The target was a bacterial DUF433 domain-containing protein.

Target sequence: MIDWSTCPAVERDPARVSGAWLFCGTRVPVAALFENLEDDASVHQFVEWFPGVTMEQARTVLEQSARSALAVA

Starting antibody Fv, with heavy (HC) and light (LC) chains each numbered sequentially: VH: QVQLVQSGAEVKKPGASVKVSCKGSGYTFTRHFMHWVRQAPGQRLEWIGEIYPDDGYTRYNQKFKGRVTLTVDISASTAYMELSSLRSEDTAVYYCARFNNGIGAFDIWGQGTLVTVSS VL: DVVMTQSPLSLPVTPGEPASISCRSSQSLVPSDGNVRLNWYLQKPGQSPQLLIYGVSNRFSGVPDRFSGSGSGTDFTLKISRVEAEDVGVYYCMQAGPSPLTFGQGTKVEIK

In silico complex, binder last:
């Protein structure tokens, strides 16, 4: 389980998008990045398709995911 | 003031190459995708491709695959489009355009560069 | 490629009258969970294109409120409530979703 609460690029609000983790300042769920990557889109295409998500935010989310995957002891 | 200033008009022979420059100012050059679009006389606008200056990511319209190369010089805040193996049908005005990621549209365009290909 | 089809291609207008331009895409422009990337540009005579409307219906900064955009799915419309002399030029719709990015043929608006 990724602990998104430690990721600076995302936020959550129970009143917004059913409390999903969102890219800060947007209504774009973090899950959308991974769904688009699964559909063969690049991170660059994702950022262009979802206004308000920055390349820096997307990279930060990917780094958080990579750190979580590498934290297997 | 955000602006994109392109290099001047070019006249080329078939088979030659052309390299058009686009200097951005008034904004953080590395944080915006730069797109290239052309307009042949009497024709619609046609997307050529894009580059993300920070990491050099490019994506090209398949129509131009193998003939176009997009590059940047970050220190000069300048994007370049090189089109090779020129044909007469490549005669067009070539534009650079900044993609504003906050709104999902081209909000700033260069003034255009006329490239004429004739024997 | 997504084909963008505009109608009409030529639109002579009496000043003060409304104008309406249609744009149809050959496939839906809605990504699975994102905003519709349908934009409108105006290219005035001798000038570069300029942004009018982004995301179907949002006016870009400085664009007069006589311009409005609407539509969904594959059908989109740009309206000018009262055409002024400065509005002459070629209007293009553009989709910024599927690759390659594609433009309509253009609608030439001119004063008759």
């Amino acid at each position: 389980m990724i602990d998104w609460s430690t990721c600076p690029a995302v936020e959550r609000d129970p009143a917004r998008v059913s409390g999903a983790w969102l890219f800060c300042g947007t209504r774009v769920p973090v899950a959308a990045l991974f769904e688009n990557l699964e559909d063969d889109a690049s991170v660059h295409q994702f950022v262009e398709w979802f206004p308000g998500v920055t390349m820096e935010q997307a990279r930060t989310v990917l780094e958080q995911s990579a750190r979580s995957a590498l934290a297997v002891a | 003031q955000v602006q994109l200033v392109q290099s001047g008009a070019e006249v080329k022979k078939p088979g030659a190459s052309v390299k058009v420059s686009c200097k951005g100012s008034g904004y953080t050059f590395t944080r915006h995708f730069m797109h290239w679009v052309r307009q042949a006389p009497g024709q619609r606008l046609e997307w050529i491709g894009e580059i993300y200056p920070d990491d050099g990511y490019t994506r090209y319209n398949q129509k131009f695959k193998g003939r176009v190369t997009l590059t940047v010089d970050i220190s000069a805040s300048t994007a370049y489009m090189e089109l090779s193996s020129l044909r007469s049908e490549d005669t067009a005005v070539y534009y650079c355009a900044r993609f504003n990621n906050g709104i999902g549209a081209f909000d700033i365009w260069g003034q255009g560069t006329l490239v004429t290909v004739s024997s | 490629d997504v084909v963008m089809t505009q109608s009409p291609l030529s639109l002579p207008v009496t000043p003060g009258e409304p104008a309406s331009i249609s744009c149809r895409s050959s496939q839906s422009l809605v990504p699975s969970d994102g905003n519709v990337r349908l934009n409108w540009y105006l290219q005035k005579p001798g000038q570069s294109p300029q942004l009018l409307i982004y995301g179907v219906s949002n006016r870009f900064s400085g664009v007069p409120d006589r311009f409005s955009g609407s539509g969904s799915g594959t059908d989109f419309t740009l309206k000018i409530s009262r055409v002024e002399a400065e509005d002459v030029g070629v209007y293009y719709c553009m989709q910024a979703g599927p690759s390659p990015l594609t433009f309509g043929q253009g609608t030439k608006v001119e004063i008759k």

All structures and outcomes came from computational prediction, and nothing was measured in a laboratory.

The first variant, HC p.Asp55Arg/p.Tyr57Asn, altered CDR-H2. Asp55 had hydrogen-bonded to target His44 and formed a salt bridge with target Arg59, while Tyr57 lay against target Ser42 and His44, hydrogen-bonding to the serine. Predicted affinity fell sharply, and the starting design remained the baseline. The complex could not be placed reliably, but repulsion from target Arg59 and loss of aromatic packing were both plausible causes.

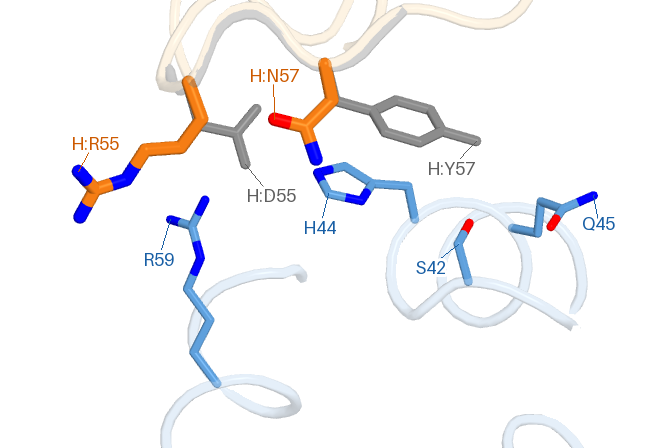
HC p.Asp55Arg/p.Tyr57Asn overlaid on the baseline pose, with old side chains gray, new ones orange, and target Ser42, His44, Gln45 and Arg59 blue. Only one of the repeated predictions is pictured each time, with dashes for its possible hydrogen bonds; only those that persist from model to model count as bonds in the text.

In CDR-L1, LC p.Ser32Arg/p.Arg37Gln replaced a serine with no stable contact and an arginine that touched target Trp49 and Pro51 and hydrogen-bonded to the Trp49 backbone. The modelled interaction became much stronger, making this the baseline. LC Arg32 reached target Glu35 and formed a salt bridge with Asp39. LC Gln37 bonded to the target Glu48 backbone and, along with LC Pro31, rested against target Trp49. A cation probably suited this acidic patch, although the two mutations were not separated here.

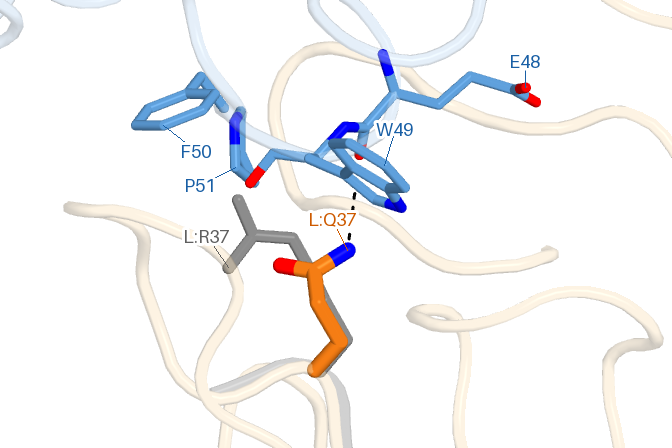
LC p.Arg37Gln beside target Glu48, Trp49, Phe50 and Pro51.

HC p.His35Arg/p.Tyr57Thr changed the CDR-H1 histidine that hydrogen-bonded to target Glu48 and the tyrosine covering target Ser42 and His44. It was a far poorer predicted binder, with no dependable binding geometry. Arginine may have been too long for the histidine's site, and threonine too short to replace the ring.

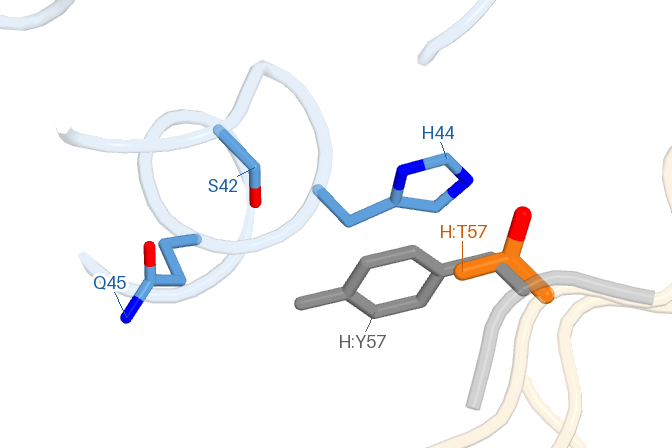
HC p.Tyr57Thr near target Ser42, His44 and Gln45.

LC p.Pro31Phe/p.Asn35Lys exchanged the proline resting on target Trp49 and an asparagine that grazed target Trp49 and Pro51. Predicted affinity was essentially unchanged, and the pair was not kept. LC Phe31 preserved the tryptophan contact and LC Lys35 found no lasting partner, so the larger side chains apparently added little.

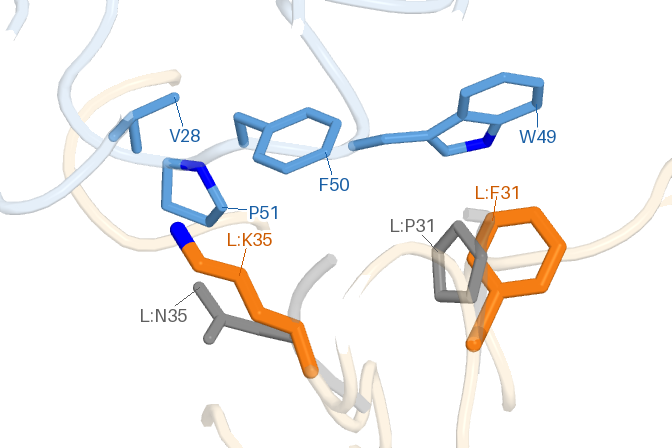
LC p.Pro31Phe/p.Asn35Lys with target Val28, Trp49, Phe50 and Pro51.

LC p.Arg32Glu/p.Gly97Met reversed the charge facing target Glu35 and Asp39 and replaced a CDR-L3 glycine whose backbone hydrogen-bonded to target Trp49. The variant came out far behind in the prediction. LC Glu32 held no contact, and LC Met97 touched the tryptophan without the hydrogen bond. The LC Pro31 packing also disappeared, as did the salt bridge from HC Arg59 to target Glu48. Charge repulsion and crowding by methionine could both have contributed.

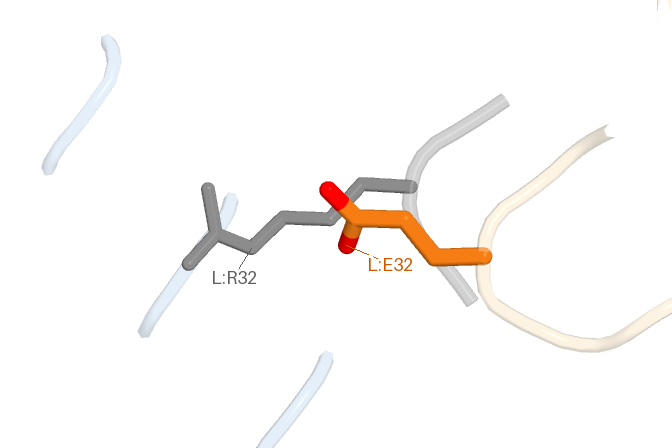
LC p.Arg32Glu, with the baseline binder overlaid on the variant's pose.

The single mutation HC p.Tyr52Glu removed a CDR-H2 ring that sat against target His44 and Met55. It was predicted to be very harmful. HC Glu52 still touched His44 and gained a salt bridge to target Arg59, while HC Phe33 picked up the Met55 contact and HC Arg31 lost a salt bridge to target Glu56. The new ion pair apparently could not make up for the aromatic surface.

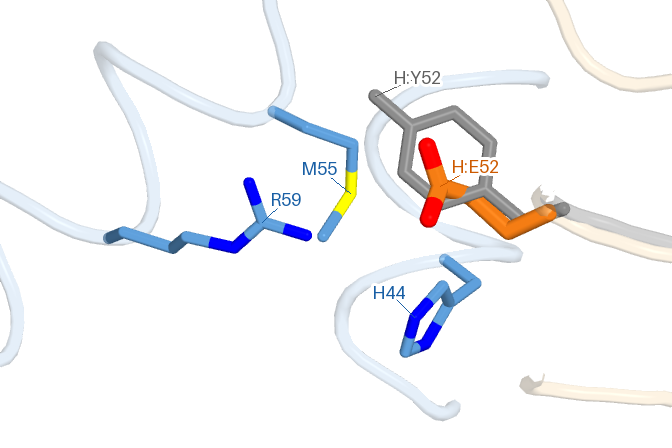
HC p.Tyr52Glu among target His44, Met55 and Arg59.

HC p.Asn101Ile/LC p.Gly97Met involved two residues that hydrogen-bonded through their backbones, the CDR-H3 asparagine to target Gly52 and the glycine to target Trp49. The modelled interaction weakened greatly, and no trustworthy pose emerged. Bulkier side chains may have disturbed these close approaches, but LC Met97 again came with a second mutation, leaving its share unknown.

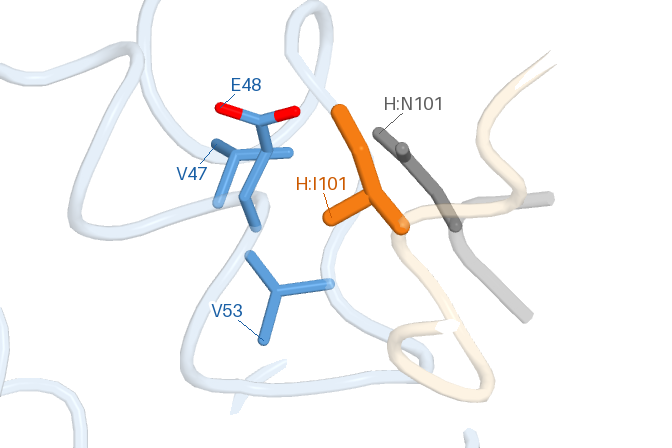
HC p.Asn101Ile overlaid on the baseline pose near target Val47, Glu48 and Val53.

HC p.Gly102Ala added a methyl group where CDR-H3 brushed target Pro51 and Gly52. The mutation was predicted to be harmless but brought no gain and was not retained. Alanine made the same faint contacts, suggesting spare room at the edge of the interface.

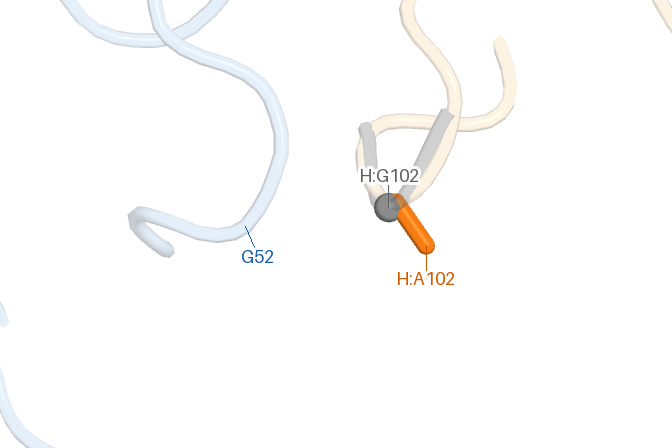
HC p.Gly102Ala next to target Gly52.

HC p.Tyr52Trp/LC p.Arg32Ser enlarged the ring on target His44 and Met55 and removed the arginine at target Glu35 and Asp39. A large fall in predicted affinity followed. The pose was too uncertain to read contacts from. Giving up the salt bridge was one likely cost, and tryptophan may also have fitted poorly.

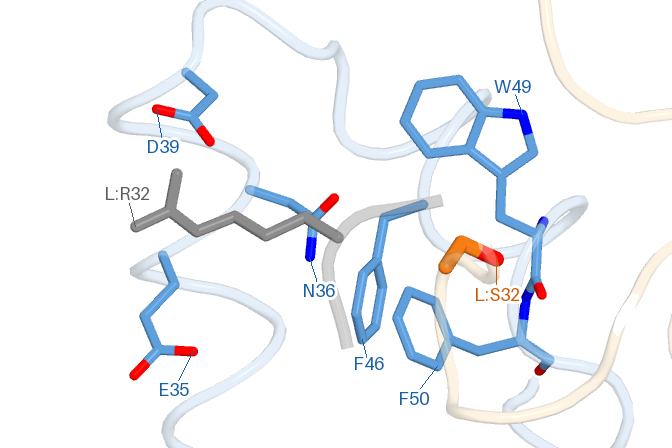
LC p.Arg32Ser overlaid on the baseline pose near target Glu35, Asn36, Asp39 and Trp49.

In CDR-L3, LC p.Ala96Met lengthened a residue in marginal contact with target Trp49. Predicted affinity rose, and the variant became the baseline. Methionine itself still only skimmed the tryptophan, but HC Asn101 gained a hydrogen bond to the target Val47 backbone. The benefit may have come indirectly through loop packing, since the local contacts did not explain it.

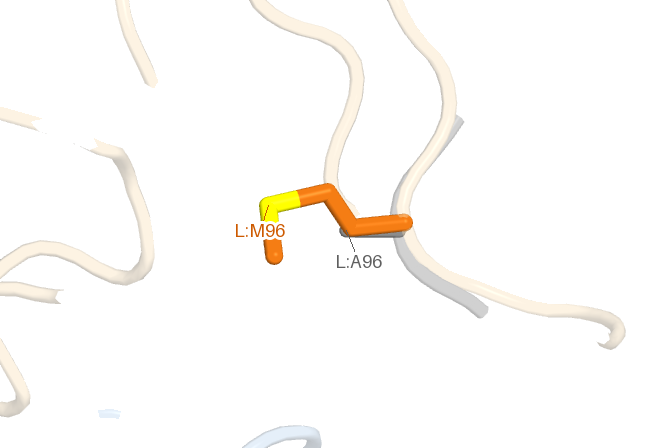
The side chains exchanged in LC p.Ala96Met.

HC p.His35Lys/LC p.Gln37Tyr replaced the histidine bonded to target Glu48 and the glutamine, which in this baseline lay against target Pro51. The result was a poorer predicted binder. HC Lys35 formed a salt bridge with Glu48 and LC Tyr37 kept the proline contact, so the contacts offered no clear cause. Burying a charged lysine might have cost more than the ion pair returned.

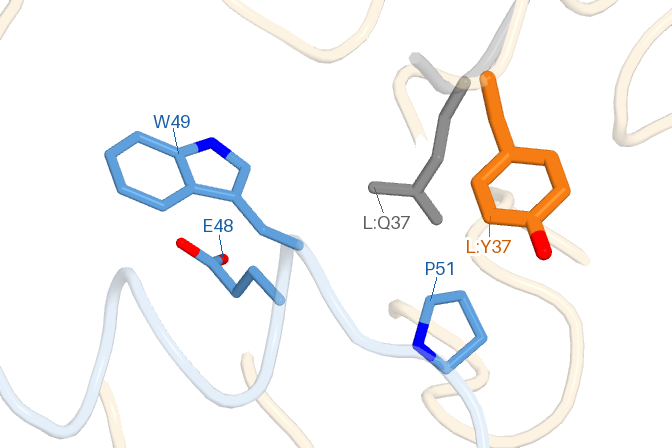
LC p.Gln37Tyr beside target Glu48, Trp49 and Pro51.

HC p.Glu50Arg/p.Asp55Glu changed two CDR-H2 acids. Glu50 had sat near the like-charged target Glu48, and Asp55 had engaged target His44 and Arg59. The pair was predicted to be severely harmful, and the complex could not be modelled with confidence. Despite its complementary charge, arginine may have crowded the site around Glu48, or the longer acid may have misaligned the bonds made by aspartate.

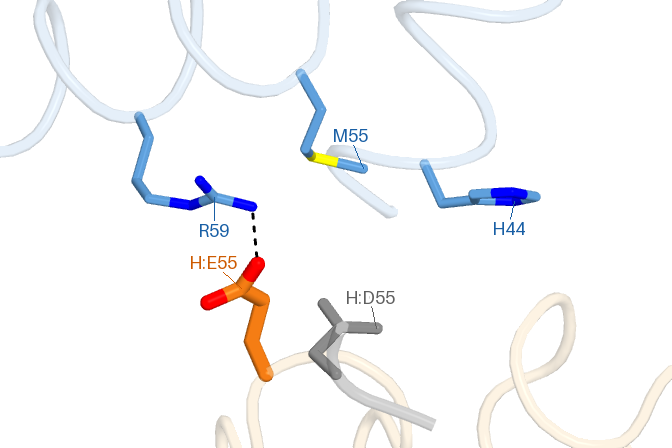
HC p.Asp55Glu overlaid on the baseline pose with target His44, Met55 and Arg59.

HC p.Gly102Asp/LC p.Asp33Gly added an acid at the fringe of target Pro51 and Gly52 and removed one close to target Glu35. This variant came out ahead in the prediction and became the baseline. HC Asp102 remained peripheral, and LC Gly33 lightly touched target Phe50. LC Arg32 gained a salt bridge to target Glu38, while LC Gly97 lost its bond to target Trp49. Relief of repulsion at the acidic patch was a reasonable explanation, though neither mutation was tested alone.

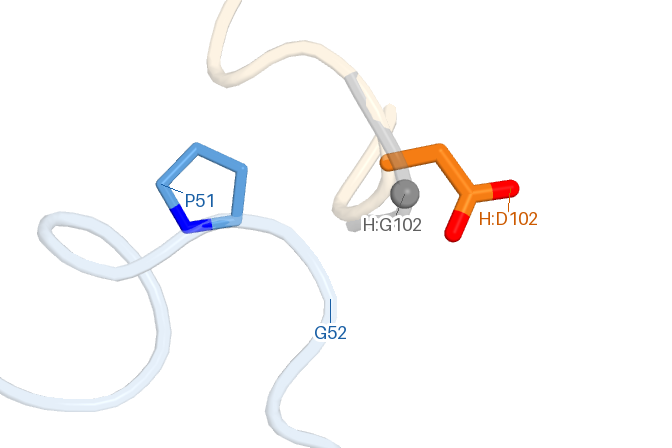
HC p.Gly102Asp near target Pro51 and Gly52.

LC p.Pro31Tyr/p.Arg32Ser altered the proline on target Trp49 and the arginine, which now touched target Glu35, paired with Glu38 and Asp39, and bonded through its backbone to Asn36. The modelled interaction got weaker. LC Tyr31 stayed on the tryptophan, and LC Ser32 made only a hydrogen bond to Asn36. Hydrogen bonds around target Trp49 were rearranged, and HC Tyr57 lost its packing against target Ser42. Because an aromatic residue had earlier been tolerated at LC position 31, the missing salt bridges seemed the likelier cause, without being isolated.

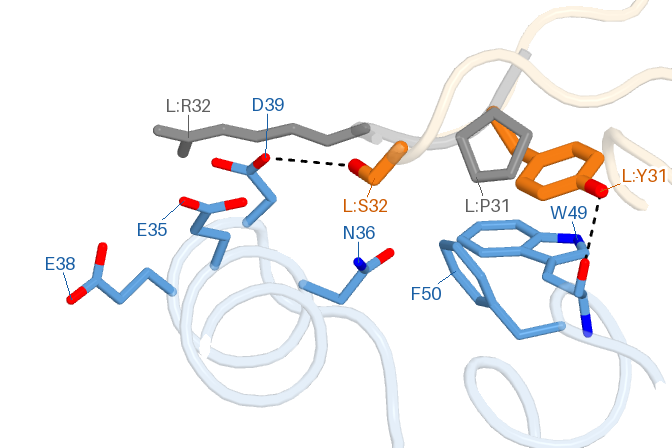
LC p.Pro31Tyr/p.Arg32Ser with target Glu35, Asn36, Glu38, Asp39 and Trp49.

HC p.Arg31Glu/LC p.Val36Ala changed CDR-H1 and CDR-L1 residues that had no persistent target contact in this baseline. It came out about level in the prediction and was not adopted. Neither new residue engaged the target, which probably explained why even a charge reversal was tolerated.

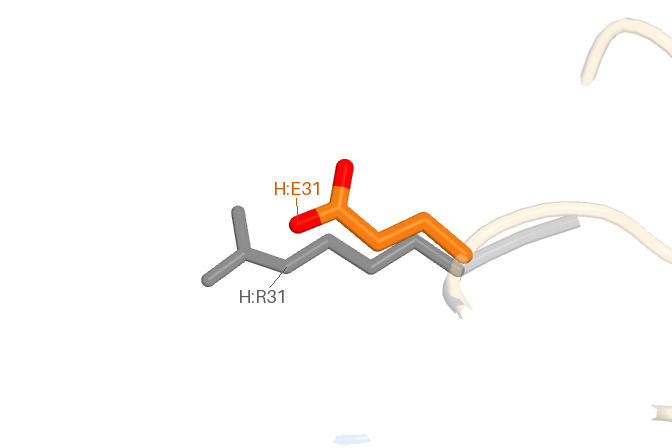
The side chains exchanged in HC p.Arg31Glu.

The best design in the series carried HC p.Gly102Asp and LC p.Ser32Arg/p.Asp33Gly/p.Arg37Gln/p.Ala96Met. It was a far better predicted binder than the start, and its interface was modelled with confidence.

Final sequence: VH: QVQLVQSGAEVKKPGASVKVSCKGSGYTFTRHFMHWVRQAPGQRLEWIGEIYPDDGYTRYNQKFKGRVTLTVDISASTAYMELSSLRSEDTAVYYCARFNNDIGAFDIWGQGTLVTVSS VL: DVVMTQSPLSLPVTPGEPASISCRSSQSLVPRGGNVQLNWYLQKPGQSPQLLIYGVSNRFSGVPDRFSGSGSGTDFTLKISRVEAEDVGVYYCMQMGPSPLTFGQGTKVEIK

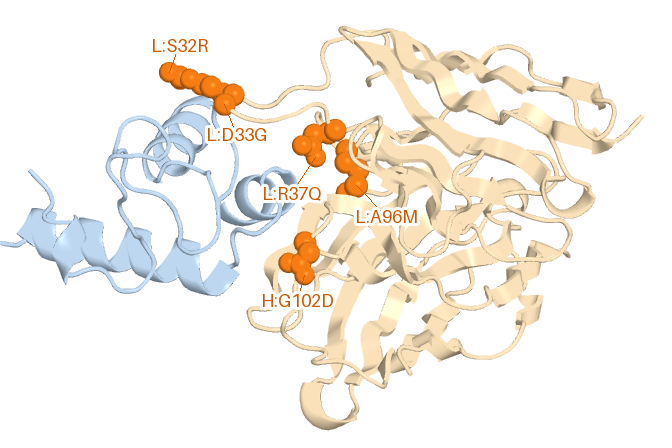
The whole final complex, with the target pale blue, the binder pale orange and side chains that differ from the start as orange spheres.

Overall, the predictions favored a binder that combined well-placed charges with aromatic packing. At target Glu35, Glu38 and Asp39, they preferred LC Arg32, with glycine rather than an acid beside it at LC position 33. Around target Ser42, His44 and Met55, they favored the rings of HC Tyr52 and Tyr57, with the short acids HC Asp54 and Asp55 facing target Arg59. Target Glu48 was held by HC His35 and Arg59 and flanked by HC Phe33 and Phe99. Target Trp49 was met by LC Pro31, the neutral amide of LC Gln37 and the backbone of LC Met96, while HC Asn101 hydrogen-bonded to the target backbone at Val47, Gly52 and Val53.

The predictions disfavored an acid at HC position 52. On the less direct evidence of paired mutations, they also disfavored losing LC Arg32 or HC Asp55, shrinking HC Tyr57, placing long cations at HC positions 35 or 50, and putting bulky hydrophobic residues at LC positions 37 or 97 or HC position 101. A new salt bridge alone did not ensure higher predicted affinity, and added charge fared best where it displaced no established contact.